# Minibinder substitutions against an Actinomycetes CBM2 domain-containing protein

Target, a CBM2 domain-containing protein from Actinomycetes: MSLNSWNGGFVATVTVTAGSSGTNGWTVSMTLPSGATITNTWNAQASGTSGAVRFTNVSYNGRIAAGQSTQFGFQGTGSATGMTPSCTAS

Starting minibinder: SLFRLRRLRARLARVAKEKNPKRLVRGLISIIDEAIEVVRESDKISSRVKRELITDLRNAKSILKKERNDDAKYANVQVLDEILDAIEKLLAQ

Co-folded model of the target and the binder:
Amino acid sequence: MSLNSWNGGFVATVTVTAGSSGTNGWTVSMTLPSGATITNTWNAQASGTSGAVRFTNVSYNGRIAAGQSTQFGFQGTGSATGMTPSCTAS
Amino acid sequence: SLFRLRRLRARLARVAKEKNPKRLVRGLISIIDEAIEVVRESDKISSRVKRELITDLRNAKSILKKERNDDAKYANVQVLDEILDAIEKLLAQ
Repeated sequence: MSLNSWNGGFVATVTVTAGSSGTNGWTVSMTLPSGATITNTWNAQASGTSGAVRFTNVSYNGRIAAGQSTQFGFQGTGSATGMTPSCTAS
Repeated sequence: SLFRLRRLRARLARVAKEKNPKRLVRGLISIIDEAIEVVRESDKISSRVKRELITDLRNAKSILKKERNDDAKYANVQVLDEILDAIEKLLAQ
């Protein structure tokens, strides 16, 4: 995960990499720090804007060949320090 | 259309160097508007995917139009670059 932050805001990029079997659909879970709120998400769908959030693939990036990657991003307000993504591959 | 998208990505790289935040925002909005057109015109992108991409582009435009923080304005270069990268990959397949 890449994080670009400033006073009161952030842009994050998450890389989703398929294992040796590839994947057909993915979910990335994370818990946002207190005070952090998502204002926009691209290349993924977000389940909410704060707290425990799940990001799921969109129709064009869910199929990832073995060893390949896709990226999604989100931006928001507050501080994003301490975010730790958890991936679930299908 | 791949050519148009690659020209947009080159234009994004130039806009990213703009020192005036107002000019940066105008440049980014112009790029967003043309990217929407490129997506709409493509026969390589399904209707479902077009809707998803256009939603991402419209959301980015809406946030950018309301953005008051100069650092946040410049961070939108990264947002657009990532959306345009996804479009380029779809057009190149």

All structures and outcomes here come from computed predictions of the interface, and no affinity was measured.

## Binder helices 2 and 3

The first candidate carried K22R, in helix 2, and predicted binding was about the same as for the starting design. Neither lysine nor arginine made steady contact with the target, so the starting design remained the running best.

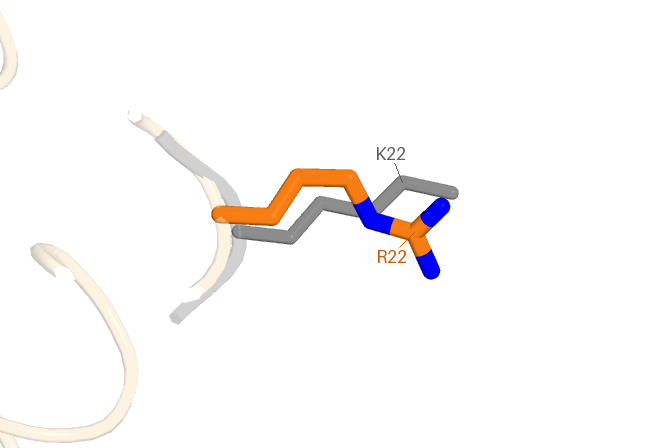
K22R, with no target residue near enough to draw; close-ups show the old side chain in gray, the new in orange and target residues in blue. Each close-up shows one of several predicted models, with close polar atoms joined by dashes; only those that persist from model to model count as bonds in the text.

R48E, in helix 3, left the modelled interaction essentially unchanged and was not kept. Glutamate lay against target Ser59 as arginine had, which suggested that this loop contact depended little on charge.

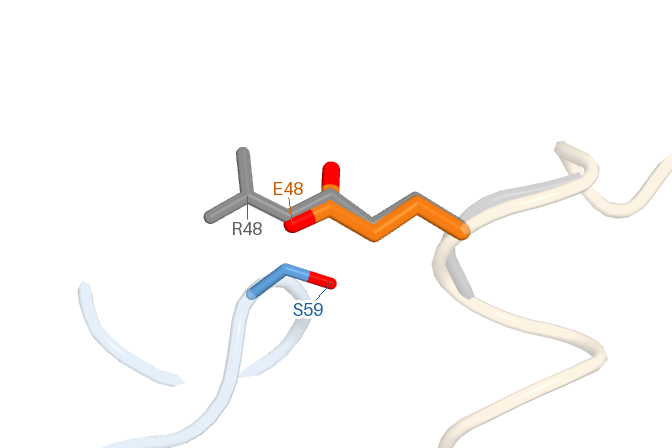
R48E beside target Ser59.

With E52Y, also in helix 3, predicted binding was weaker. Glu52 had packed against target Val58 and Ser59 and hydrogen-bonded to the side chain and backbone of Ser59. Tyrosine kept only the Val58 contact, probably because its bulky ring could not place a polar group where the carboxylate had been. Binder Arg48 also lost touch with target Ser59, and binder Ile63 with target Thr39. The substitution was dropped.

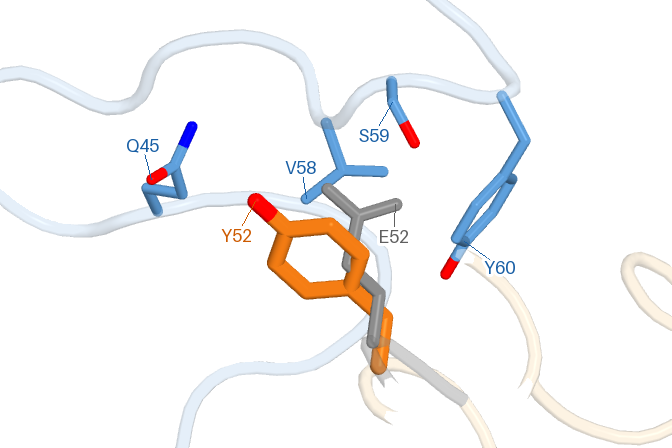
E52Y with target Gln45, Val58, Ser59 and Tyr60.

I63D, farther along helix 3, was predicted to impair binding and was discarded. Isoleucine had rested against target Thr39, Asn40 and Gln75. Aspartate gained a hydrogen bond to Asn40 but touched only that residue. The new bond apparently did not make up for the lost nonpolar packing and the cost of drawing a charge out of water.

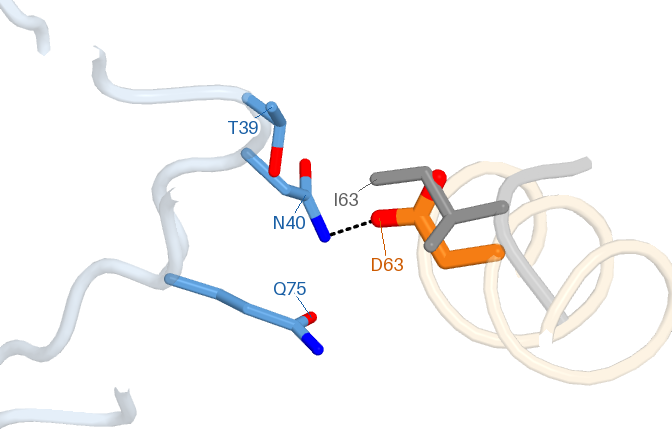
I63D with target Thr39, Asn40 and Gln75.

The candidate with R51N was about as likely to bind, by the model, as the running best. This helix 3 position had no stable target contact with either side chain, and Arg51 stayed.

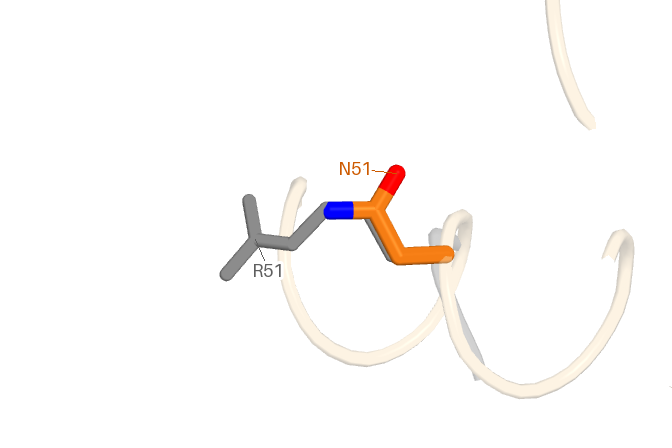
R51N, with no target residue within drawing range.

## The target's Val58–Tyr60 loop and Gln75

V49A, in helix 3, was predicted to stabilize the complex and became the running best. Valine had packed against target Tyr60, whereas alanine only grazed Ser59 and Tyr60. Farther along the helix, binder Asn59 gained a hydrogen bond to target Asn40. Removing the branched side chain may have let the helix settle differently, although the local contacts alone did not explain the gain.

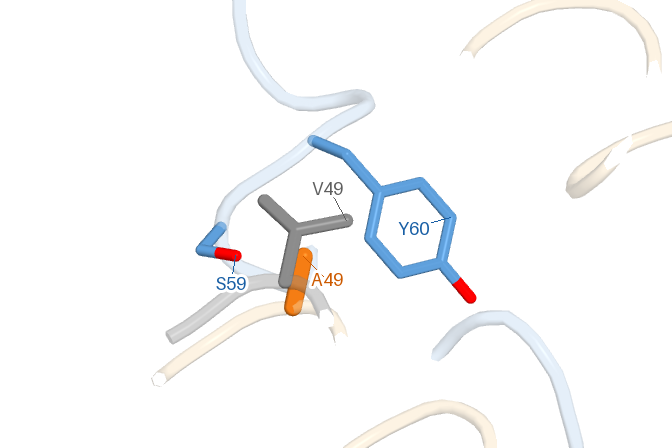
V49A beside target Ser59 and Tyr60.

R48E was tried again, now alongside Ala49, and predicted binding held roughly level. Both side chains once more leaned on target Ser59, so the charge reversal seemed tolerated in either background. It was not carried forward.

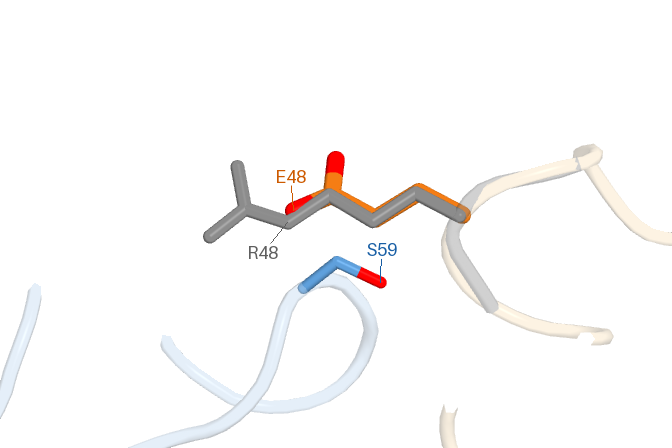
R48E and neighboring target Ser59.

With N76Q, in helix 4, the modelled interaction got stronger. Asparagine had only brushed target Gln75, while glutamine, longer by a methylene group, hydrogen-bonded to it. The extra reach was a plausible source of the gain, which came even though binder Ile63 lost its contact with Gln75. The running best now carried V49A and N76Q.

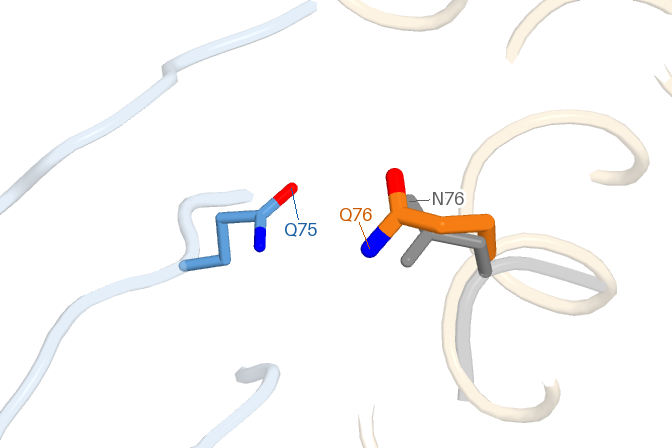
N76Q beside target Gln75.

E52Q, in helix 3, made the candidate less likely to bind, by the model, and was set aside. Glutamine preserved the packing on target Val58 and the hydrogen bonds to Ser59, losing only the packing against Ser59. Together with the tyrosine result, this suggested that the loop suited both the shape and the charge of glutamate. A carboxylate generally accepts hydrogen bonds more strongly than an amide does.

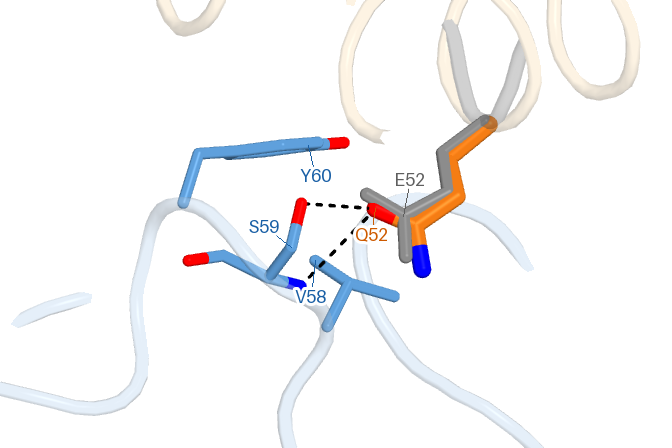
E52Q with target Val58, Ser59 and Tyr60.

## Binder helix 4 and the target's strands

E82Y, in helix 4, made predicted binding much weaker. Glu82 had packed on target Thr13 and hydrogen-bonded to Thr13 and Trp42, while its backbone bonded to target Asn43. Tyrosine lay against target Thr13 and Gln71 with none of those bonds, and binder Gln78 lost its packing on target Val11. The ring was probably a poor substitute for a carboxylate that could accept bonds from the threonine hydroxyl and tryptophan NH. Glu82 was retained.

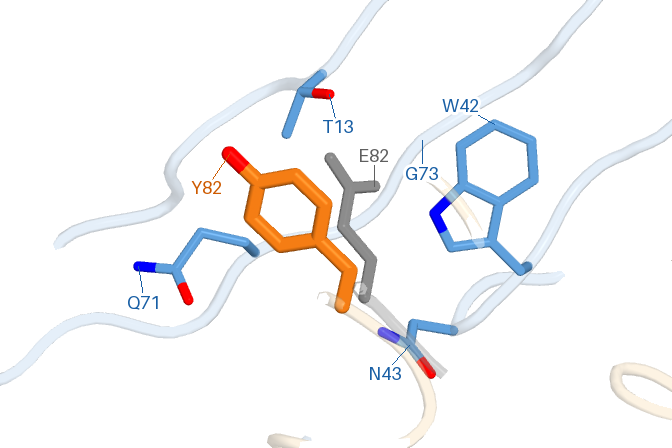
E82Y with target Thr13, Trp42, Asn43, Gln71 and Gly73.

A72L, earlier in helix 4, was predicted to destabilize the complex severely and was rejected. Leucine contacted target Trp6 just as alanine had, but binder Val79 no longer packed against target Val11. A larger hydrophobic group can look attractive beside tryptophan, yet here it may have propped the helix away from the strands.

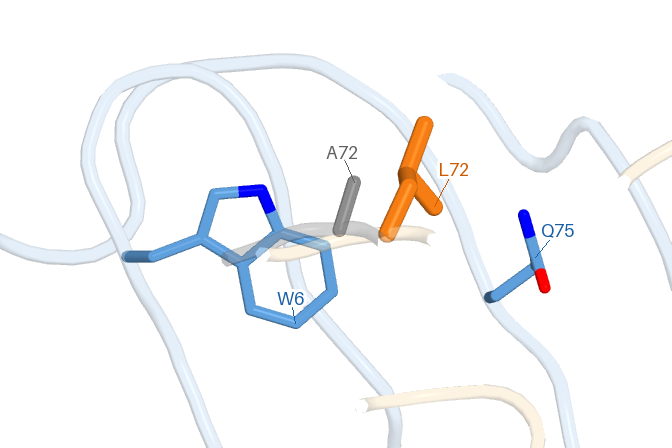
A72L with target Trp6 and Gln75.

For Q76M, in the same helix, predicted binding was about unchanged, and Gln76 stayed in the running best. Methionine made only glancing contact with target Gln75 in place of the hydrogen bond, and the bond from binder Asn59 to target Asn40 also disappeared. Neither bond therefore appeared essential. The earlier gain at position 76 may have owed more to side-chain length, which methionine and glutamine roughly share, though the contacts did not settle this.

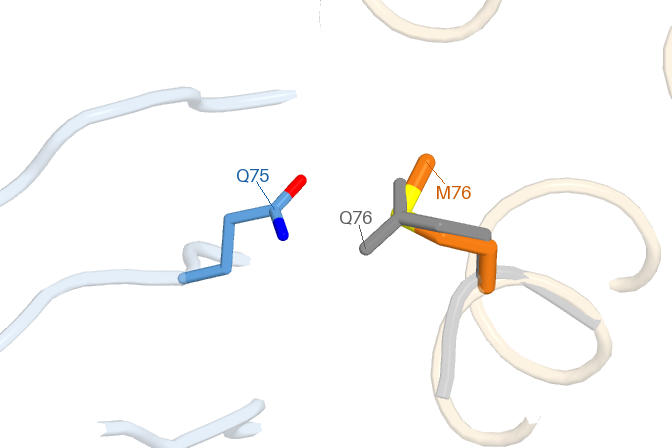
Q76M beside target Gln75.

The helix 4 substitution E82V was predicted to impair binding and was not adopted. Valine packed against target Trp42 and Gln71, and binder Ala75 gained a contact with target Val11, but the hydrogen bonds of Glu82 were gone. Since both a small nonpolar residue and a large aromatic one fared worse here, the polar bonding of glutamate seemed to matter more than added packing.

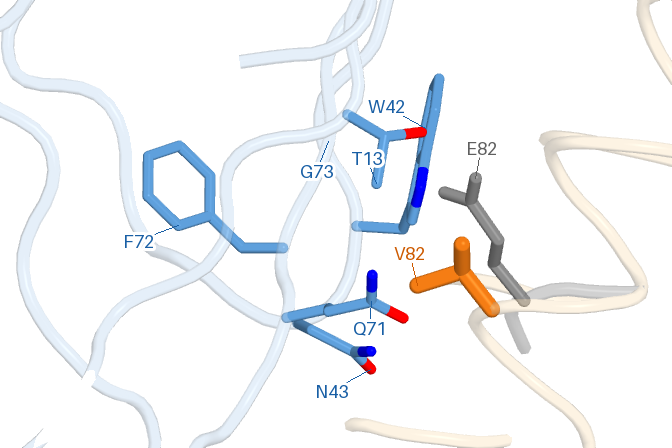
E82V with target Thr13, Trp42, Asn43, Gln71, Phe72 and Gly73.

## Binder helix 3 near target Ser59 and Tyr60

The modelled interaction got weaker with L53P, in helix 3. Leucine had packed against the ring of target Tyr60, which proline scarcely reached, and binder Arg48 lost its contact with target Ser59. Proline also lacks the backbone NH that a helix uses for hydrogen bonding, so distortion may have compounded the lost packing. Leu53 remained.

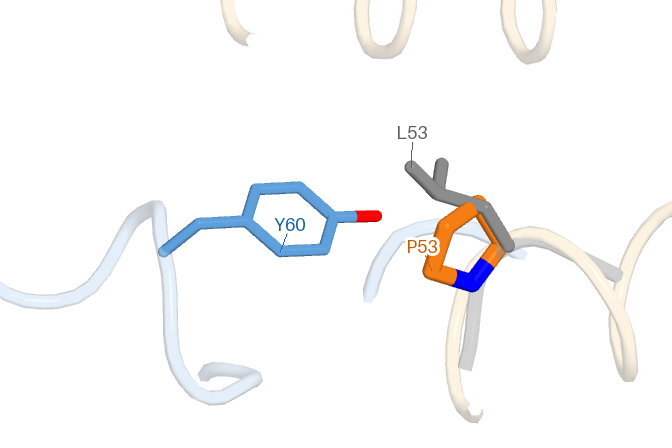
L53P beside target Tyr60.

R48M, in helix 3, had no clear effect on predicted binding and was not kept. Methionine rested on target Ser59 as arginine and glutamate had. Positive, negative and neutral side chains had all served about equally, perhaps because each offered an aliphatic stretch for packing.

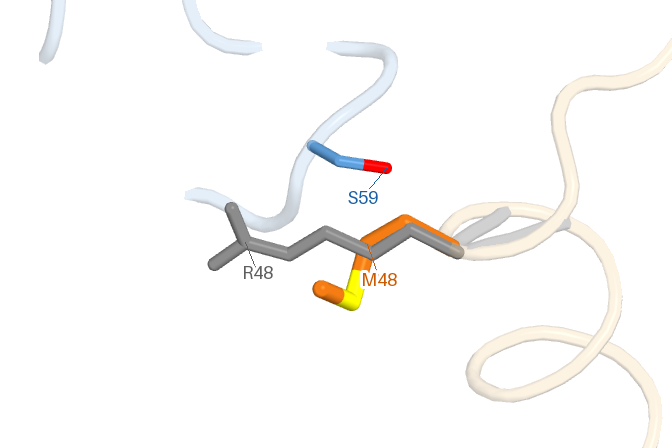
R48M beside target Ser59.

The candidate with S47N, in helix 3, was neither clearly more nor less likely to bind, by the model. Serine and asparagine both lacked lasting contact with the target, and the running best stood.

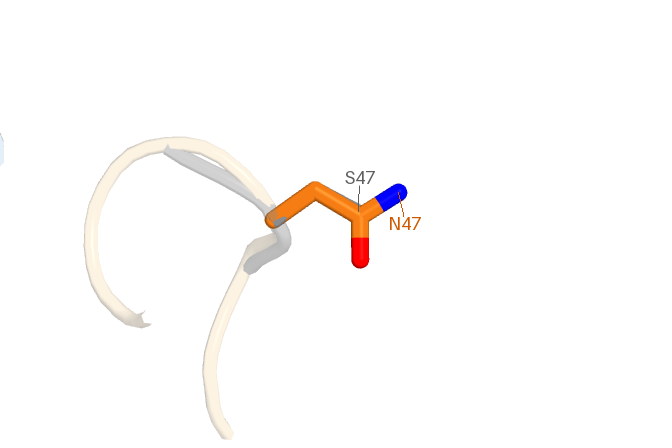
S47N, with no target residue close enough to show.

## The complex as a whole

The best design overall carried V49A and N76Q. Its predicted binding was much stronger than that of the starting design, and its interface was modelled with confidence. In this model, binder Ala49 did pack against target Tyr60.

Final minibinder: SLFRLRRLRARLARVAKEKNPKRLVRGLISIIDEAIEVVRESDKISSRAKRELITDLRNAKSILKKERNDDAKYAQVQVLDEILDAIEKLLAQ

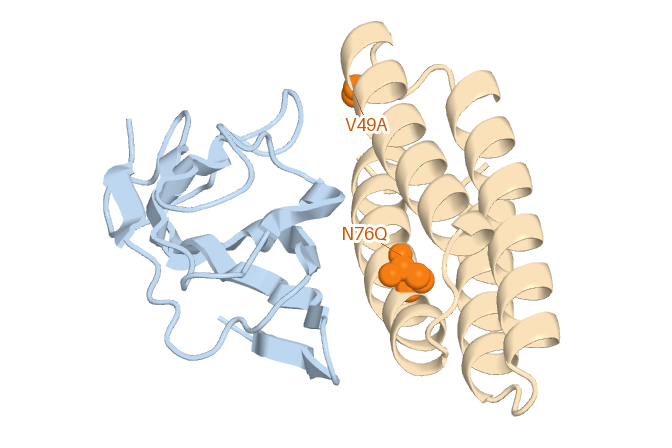
The whole final complex, with the target in pale blue, the binder in pale orange and the side chains that differ from the start as orange spheres.

The predictions favored a binder that laid helices 3 and 4 across the target's strands and the neighboring Val58–Tyr60 loop. They preferred glutamate at binder position 52, bonded to target Ser59, and at position 82, bonded to target Thr13 and Trp42. Nonpolar packing was favored from binder Leu53 on target Tyr60 and from binder Ile63 near target Asn40. Alanine was preferred to larger residues at binder positions 49 and 72, beside target Tyr60 and Trp6 respectively. At position 76, facing target Gln75, a long side chain was favored, with glutamine and methionine about equal.

Other binder residues supported the modelled interface but were never varied. Asp71 and Ala75 lay on target Trp6, Gln78 and Val79 on Val11, and Leu90 on Tyr60, while binder Asp56, Val79 and Ile83 surrounded target Trp42. Binder position 48 tolerated differing charges, and the substitutions at 22, 47 and 51 made little difference.

The predictions argued against replacing either key glutamate, even with glutamine at 52, and against added bulk at 72, aspartate at 63 or proline at 53. They favored side chains sized to fit the target's exposed aromatic rings, with carboxylates placed where the target offered hydrogen-bond donors.